Engineer: The target is a pentapeptide repeat-containing protein from Bacillales.

Target sequence: MKKKHQAYITACIFDGMNLNHQDFSSSLLSSSTFISINLEGADYCKSNVSYVDFTNANVKAARLADSECIETVFVKADLSDANLVAGLFDETDFRNAILCNADVRLATFERVLLEGAKLTGFEG

Starting minibinder: DPEKALYKLVKDFLENMKKLFPSKKFDKYYKIMEEYLDEKKGKMDPFDMNELLKKVRDAVRNDPDFDKESEEFLAAFKEEQKKVDKQVPLLFN

Folding the sequences together gives this model.
């Protein structure tokens, strides 16, 4: 069992920042906000991003492989070309999000909100 | 000792939920929390907390008797988690 974790970044506010390509892998980020942030190419692999708010965030080409996204908000977020492989998306809000060409192989989607989302080229 | 402080916060979380939702319907979820806390013997780190809170949430969501009151429970549960999450970086950084 792996217990290696990079950071405790719970309930932190990063709104409006530019953190493209930032490494948040294997981190506990619950209850944080990343509203209107630039996270293009950021790494969230194996991270807990539950209850996180990414409203209006640029999340293009970000890595969310094996991530946990319980009640995570991606309203109007741009996840184009994101790697969502084997992610858990439970009650995740993707309303009006852009998910074009996102890689969702092995991902679990339960009770997700998709109204207005763009899914063209959704990689299976 | 940040782990003892976090343990206390999670115990307070449990007591607050019992005040908000005293119905016996929720006793099975409180039992999950109490048993987990007993196993930790007065200390927990943030990943222990995350494990516990996810376990309880999953128990509520997967209960065949899930109803509107269960939705209200989870909403309050989430708000209590946010309060503890605010303290985690203060305790461990």
């Amino acid at each position: 069992m792996k217990k290696k974790h990079q950071a405790y970044i719970t309930a932190c506010i990063f709104d409006g920042m530019n953190l493209n390509h930032q490494d948040f892998s294997s981190s506990l980020l619950s209850s944080s906000t990343f509203i209107s942030i630039n996270l293009e190419g950021a790494d969230y692999c194996k991270s807990n991003v539950s209850y996180v708010d990414f409203t209006n965030a640029n999340v293009k080409a970000a890595r969310l492989a094996d991530s946990e996204c319980i009640e995570t908000v991606f309203v109007k977020a741009d996840l184009s070309d994101a790697n969502l492989v084997a992610g858990l998306f439970d009650e995740t809000d993707f309303r009006n999000a852009i998910l074009c060409n996102a890689d969702v192989r092995l991902a679990t989607f339960e009770r997700v909100l998709l109204e207005g989302a763009k899914l063209t080229g959704f990689e299976g | 000792d940040p782990e003892k402080a976090l343990y206390k916060l999670v115990k307070d979380f449990l007591e607050n939920m019992k005040k908000l939702f005293p119905s016996k319907k929720f006793d099975k979820y409180y039992k999950i929390m109490e048993e987990y806390l007993d196993e930790k013997k007065g200390k927990m780190d943030p990943f222990d907390m995350n494990e516990l809170l996810k376990k309880v949430r999953d128990a509520v969501r997967n209960d065949p008797d899930f109803d509107k009151e269960s939705e209200e429970f989870l909403a309050a549960f989430k708000e209590e988690q946010k309060k503890v999450d605010k303290q985690v970086p203060l305790l461990f950084n």

Analyst: Every verdict on binding comes from a calculation on a modelled structure, so neither structures nor outcomes are measured.

Engineer: What does K54R do, in the binder's helix 3?

Analyst: Predicted affinity is essentially unchanged, so the starting design stays. The lysine rests against the target's E68 and I70. Arginine keeps the I70 contact and forms a salt bridge with E68, but on an exposed surface, the cost of shedding water may cancel that gain.

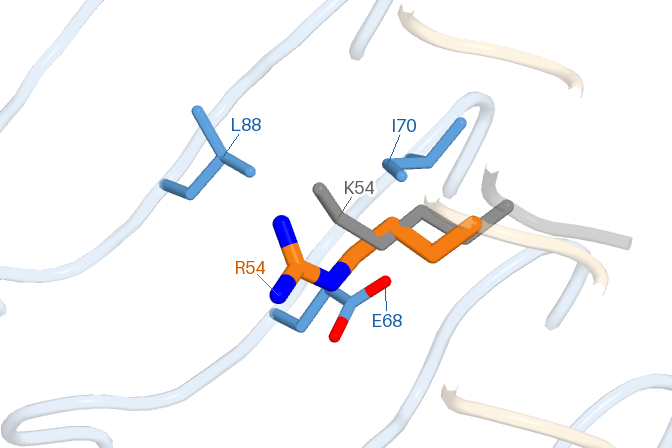
K54R beside the target's E68, I70 and L88, with the old side chain gray, the new one orange and target residues blue. Dashes in these pictures mark polar contacts in a single prediction; the text goes by what most predictions agree on, which may be fewer bonds.

Engineer: And K86P, in helix 4?

Analyst: It is predicted to be severely damaging. K86 lies against the target's A11, and with proline the binder has no reliable placement. Proline cannot donate a backbone hydrogen bond, so it probably distorts this part of the helix.

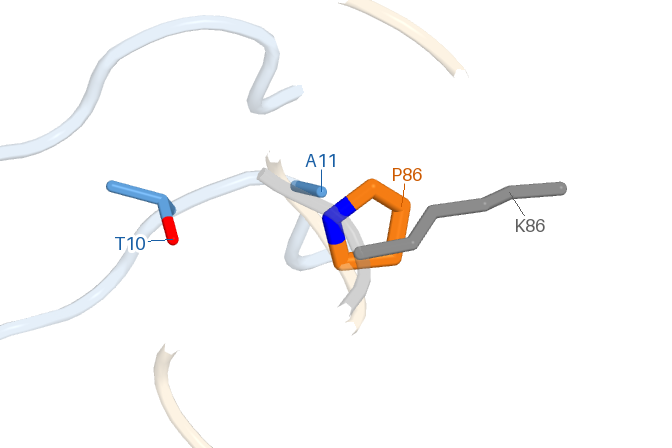
K86P laid onto the earlier pose, near the target's T10 and A11.

Engineer: How does N50H fare, in helix 3?

Analyst: Predicted affinity rises, and this mutant becomes the current lead. Asparagine touches the target's L28 and N48 and hydrogen-bonds to N48. Histidine keeps L28 and bonds to the target's S30 instead. Its ring may suit this spot by offering leucine a broader face while remaining polar.

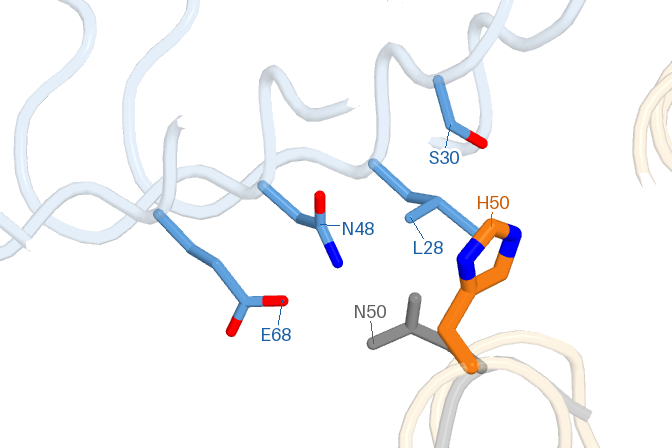
N50H with the target's L28, S30, N48 and E68.

Engineer: What about R61D, farther along that helix?

Analyst: The calculation strongly disfavors it. R61 forms a salt bridge with the target's E91 and leans against R111, despite their shared charge. With aspartate, no dependable complex emerges. A short, negative side chain presumably forfeits both contacts and is repelled by the nearby acids.

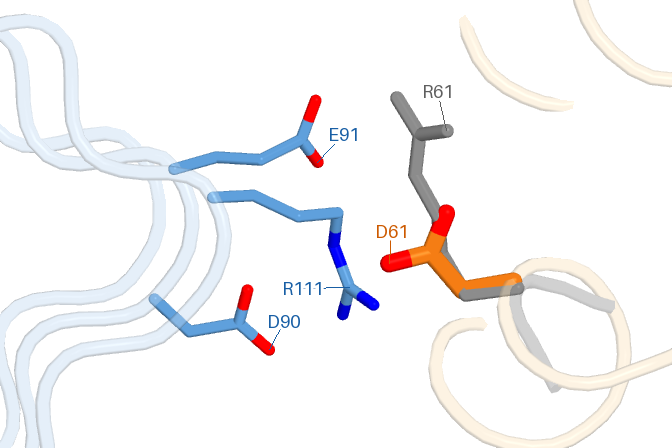
R61D laid onto the earlier pose, with the target's D90, E91 and R111.

Engineer: What happens with K78W, in helix 4?

Analyst: Predicted affinity falls sharply. Lysine lies along the target's Y51 and pairs its charge with E71. Tryptophan still meets Y51 but loses the salt bridge, which is the likely cost. A new hydrogen bond from the binder's N93 to the backbone of target Y8 does not compensate.

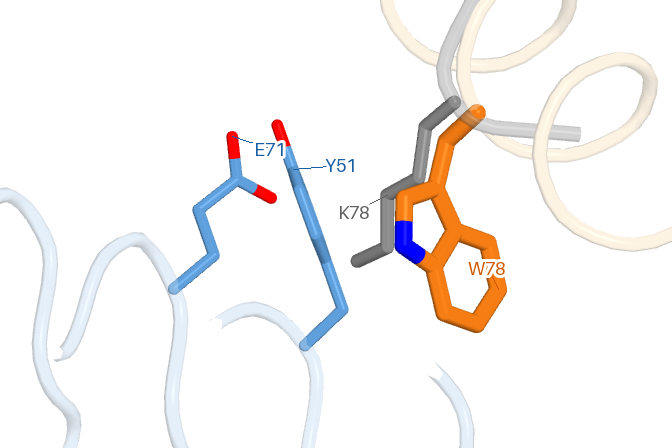
K78W beside the target's Y51 and E71.

Engineer: How about K8P+V88I, in helices 1 and 4?

Analyst: The pair is superior by the score and becomes the current lead, retaining H50. Binder position 8 has no lasting target contact as either residue. Position 88 touches the target's Y8 before and after, and the binder's N93 gains a hydrogen bond to that tyrosine's backbone. Isoleucine's extra carbon may cover the ring better, but neither change is tested alone, so the credit cannot be assigned.

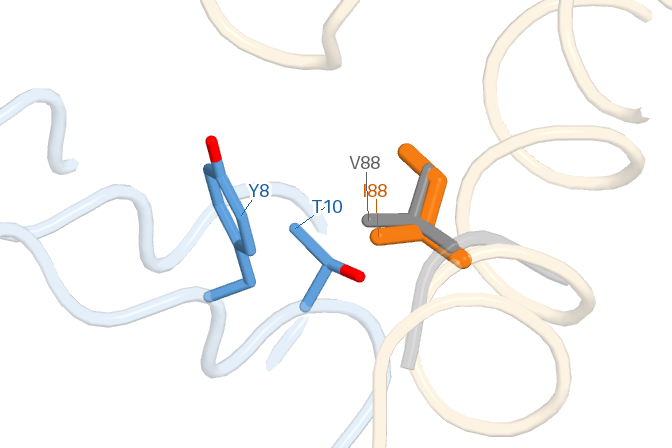
V88I with the target's Y8 and T10.

Engineer: What comes of K54M+F92L, in helices 3 and 4?

Analyst: They are predicted to be tolerated, with no real gain, and are not kept. Methionine trades the target's E68 for Y51 while staying against I70, and leucine touches target Y8 as phenylalanine does. Elsewhere, the binder's H50 gains contact with N48 and its Q81 hydrogen-bonds to Y51, but its I88 loses Y8. These shifts may simply offset one another.

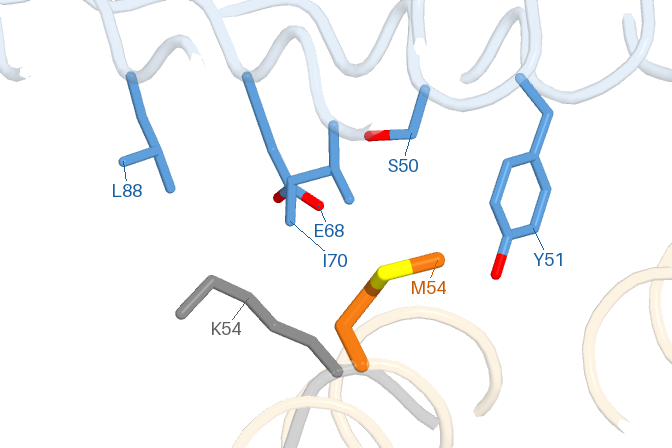
K54M among the target's S50, Y51, E68, I70 and L88.

Engineer: And F47Y, in helix 3?

Analyst: This mutant is expected to be a weaker binder. Phenylalanine nestles against the target's Y8, S27 and L28. Tyrosine keeps those, adds H5, and hydrogen-bonds to the backbone of the target's A7, S26 and L28. The added contacts don't explain the decline, though burying a hydroxyl could cost more than its bonds repay.

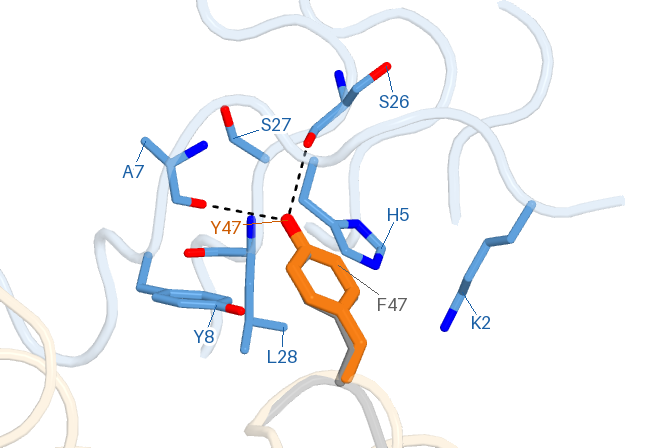
F47Y with target residues including H5, A7, Y8, S26, S27 and L28.

Engineer: What does Q81I do, in helix 4?

Analyst: The calculation favors it, and it joins the earlier retained changes in the current lead. Both residues sit against the target's Y51, so the partner is the same. A nonpolar, branched side chain plausibly suits that aromatic ring better than a flexible amide does.

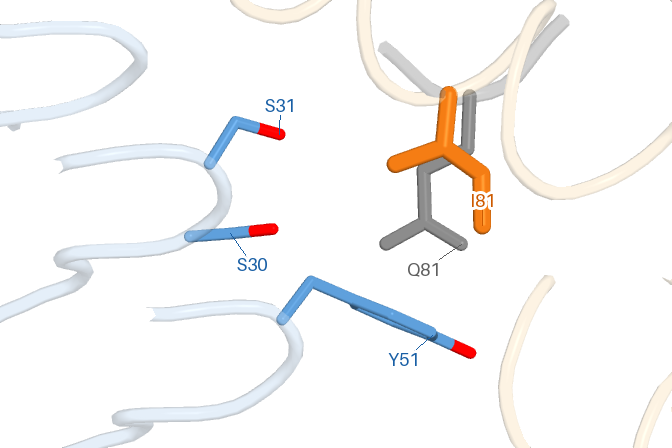
Q81I near the target's S30, S31 and Y51.

Engineer: How does A5E+R57H compare, in helices 1 and 3?

Analyst: It is inferior by the score. Binder position 5 makes no sustained target contact either way. R57 lies across the target's I70 and forms salt bridges with E71, D90 and E91, although the target's positive R111 is close. Histidine, shorter and mostly neutral, keeps only I70, while the binder's R61 settles against E91. The lost bridges are the likeliest cause, but A5E may contribute.

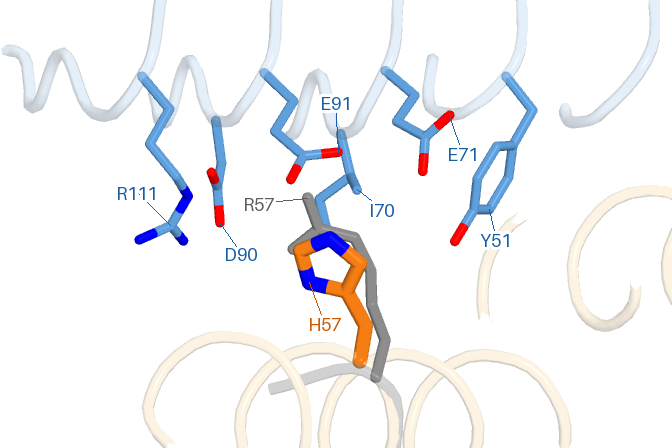
R57H with the target's Y51, I70, E71, D90, E91 and R111.

Engineer: What about D85E, in helix 4?

Analyst: Predicted affinity drops steeply. Aspartate fits against the target's T10, S30 and S31, hydrogen-bonding to both serines, with a backbone-mediated bond to T10. Glutamate keeps those bonds but no longer nestles against S31, and the binder's I81 loses Y51. Since the charge is the same, the extra length probably pushes the helix out of its close fit.

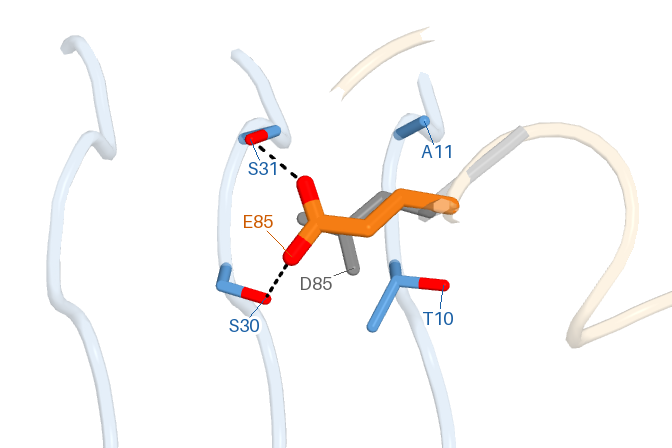
D85E beside the target's T10, A11, S30 and S31.

Engineer: And P46E+R57L, both in helix 3?

Analyst: Together they are predicted to be very damaging. In the current lead, P46 touches the target's Y8 and R57 bridges three acids, whereas the mutant cannot be placed with any certainty. Leucine cannot form salt bridges, and glutamate puts a charge where proline meets an aromatic ring. Either or both could be responsible.

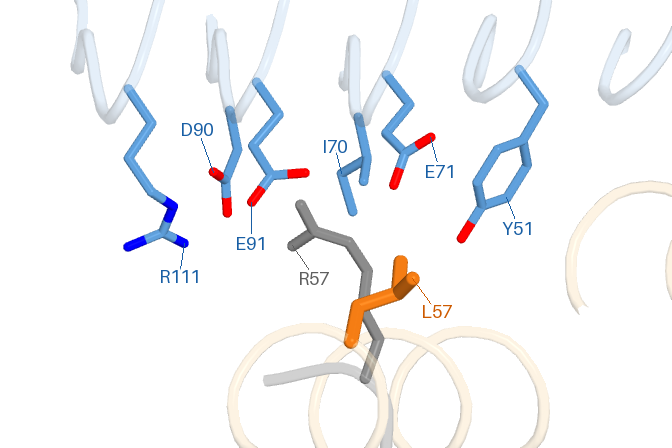
R57L with the target's Y51, I70, E71, D90, E91 and R111.

Engineer: What happens with D45L, in the loop before helix 3?

Analyst: It is expected to be a much weaker binder. D45 only grazes the target's Y8, yet leucine leaves the binding arrangement uncertain. So slight a contact doesn't explain this. Aspartate often caps the start of a helix, so it may be supporting the binder's own P46 and F47.

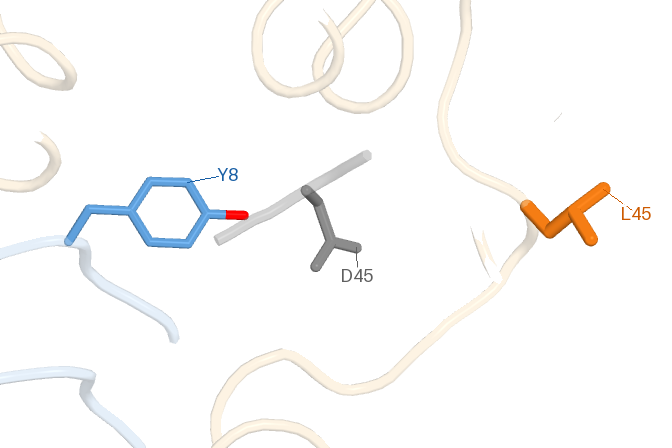
D45L laid onto the earlier pose, near the target's Y8.

Engineer: How does K54R fare in the current lead?

Analyst: Again the calculation shows no real preference, and lysine stays. Arginine turns the contact with the target's E68 into a salt bridge and retains I70. A long side chain reaching I70 may matter more here than the charge pair.

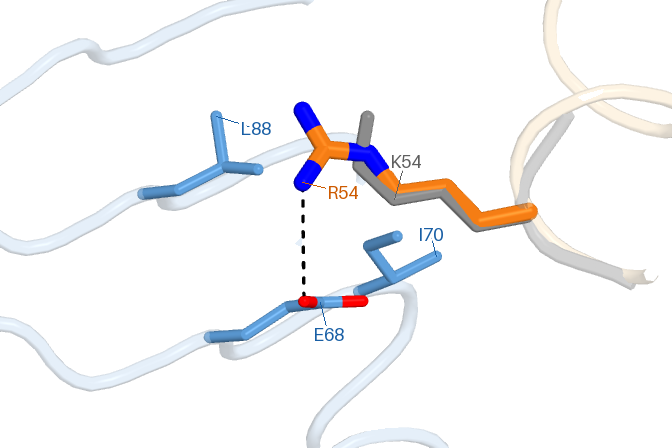
K54R beside the target's E68, I70 and L88.

Engineer: What about K78E, in helix 4?

Analyst: It is far inferior by the score. Lysine's contacts with the target's Y51 and E71 give way to a complex with no trustworthy arrangement. Glutamate would face E71 with a like charge. Taken with K78W, this suggests the position needs its positive charge.

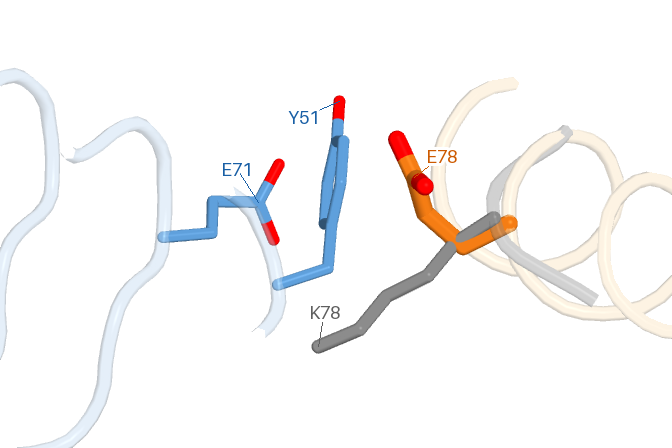
K78E laid onto the earlier pose, with the target's Y51 and E71.

Engineer: And D85L+N93M, in helix 4 and the binder's tail?

Analyst: The pair is heavily disfavored by the calculation. Leucine keeps the backbone-mediated bond to the target's T10 and still touches T10 and S30, but it loses both serine hydrogen bonds and the S31 contact. The binder's I81 also leaves Y51. Position 93 goes from brushing target Y8 to no persistent contact. Leucine against those hydroxyls is the more likely culprit, though it is not isolated.

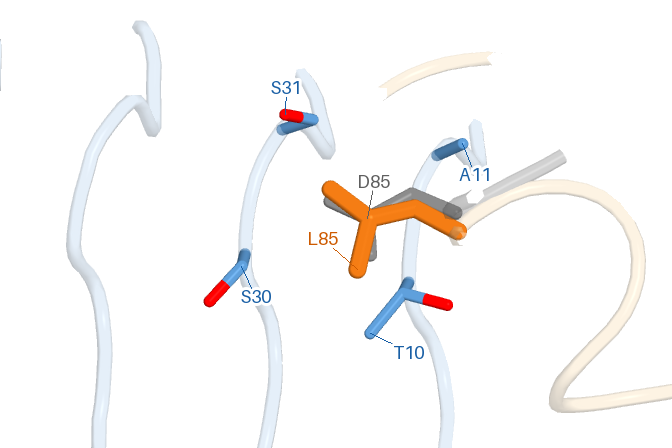
D85L with the target's T10, A11, S30 and S31.

Engineer: What does D85L+K86R do, in helix 4?

Analyst: Predicted affinity falls a long way. Leucine again gives up the hydrogen bonds to the target's S30 and S31, and arginine only skims A11, where lysine rests against it. The binder's F47 loses S27, and its I81 loses Y51. K86R may add to the harm, but all three mutants at position 85 point toward a need for aspartate's short, polar side chain.

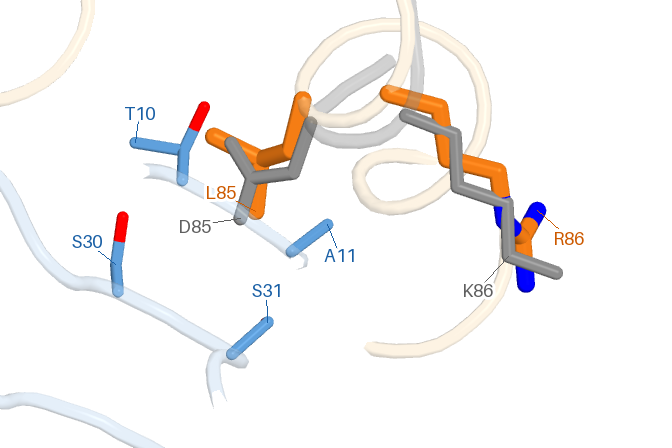
D85L+K86R beside the target's T10, A11, S30 and S31.

Engineer: Which design comes out best overall?

Analyst: The one carrying K8P+N50H+Q81I+V88I. It is far superior to the start by the score, and its interface is modelled with confidence.

Final sequence: DPEKALYPLVKDFLENMKKLFPSKKFDKYYKIMEEYLDEKKGKMDPFDMHELLKKVRDAVRNDPDFDKESEEFLAAFKEEIKKVDKQIPLLFN

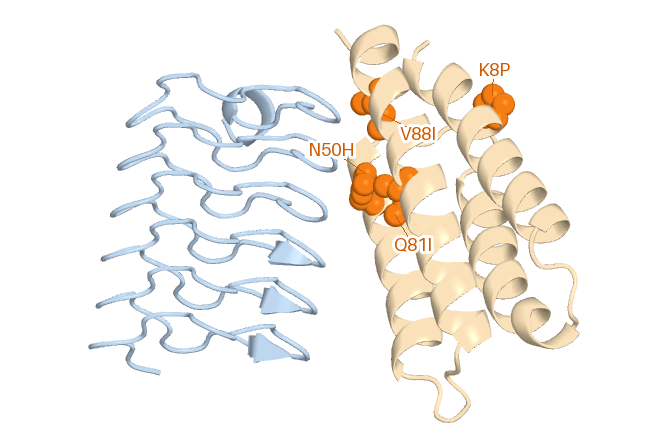
The whole final complex, with the target pale blue, the binder pale orange and side chains that differ from the start as orange spheres.

Engineer: So what does this target want from a binder?

Analyst: The predictions favor positive side chains at binder positions 57, 61 and 78, facing the target's acidic E71, D90 and E91, and a short aspartate at 85 for its S30 and S31. They favor nonpolar cover for two target tyrosines: I81 on Y51, and P46, F47, I88 and F92 around Y8, although the case for I88 rests on a paired change.

Histidine is preferred over asparagine at 50, beside the target's L28, though its bond to S30 is absent from the final model. Position 54 accepts lysine or arginine against I70, and methionine when paired with F92L.

The calculations argue against removing or reversing the charges at 57, 61 and 78, lengthening 85 or making it nonpolar, adding a hydroxyl at 47, and placing proline at 86 or leucine at 45. An extra hydrogen bond or salt bridge does not by itself raise predicted affinity.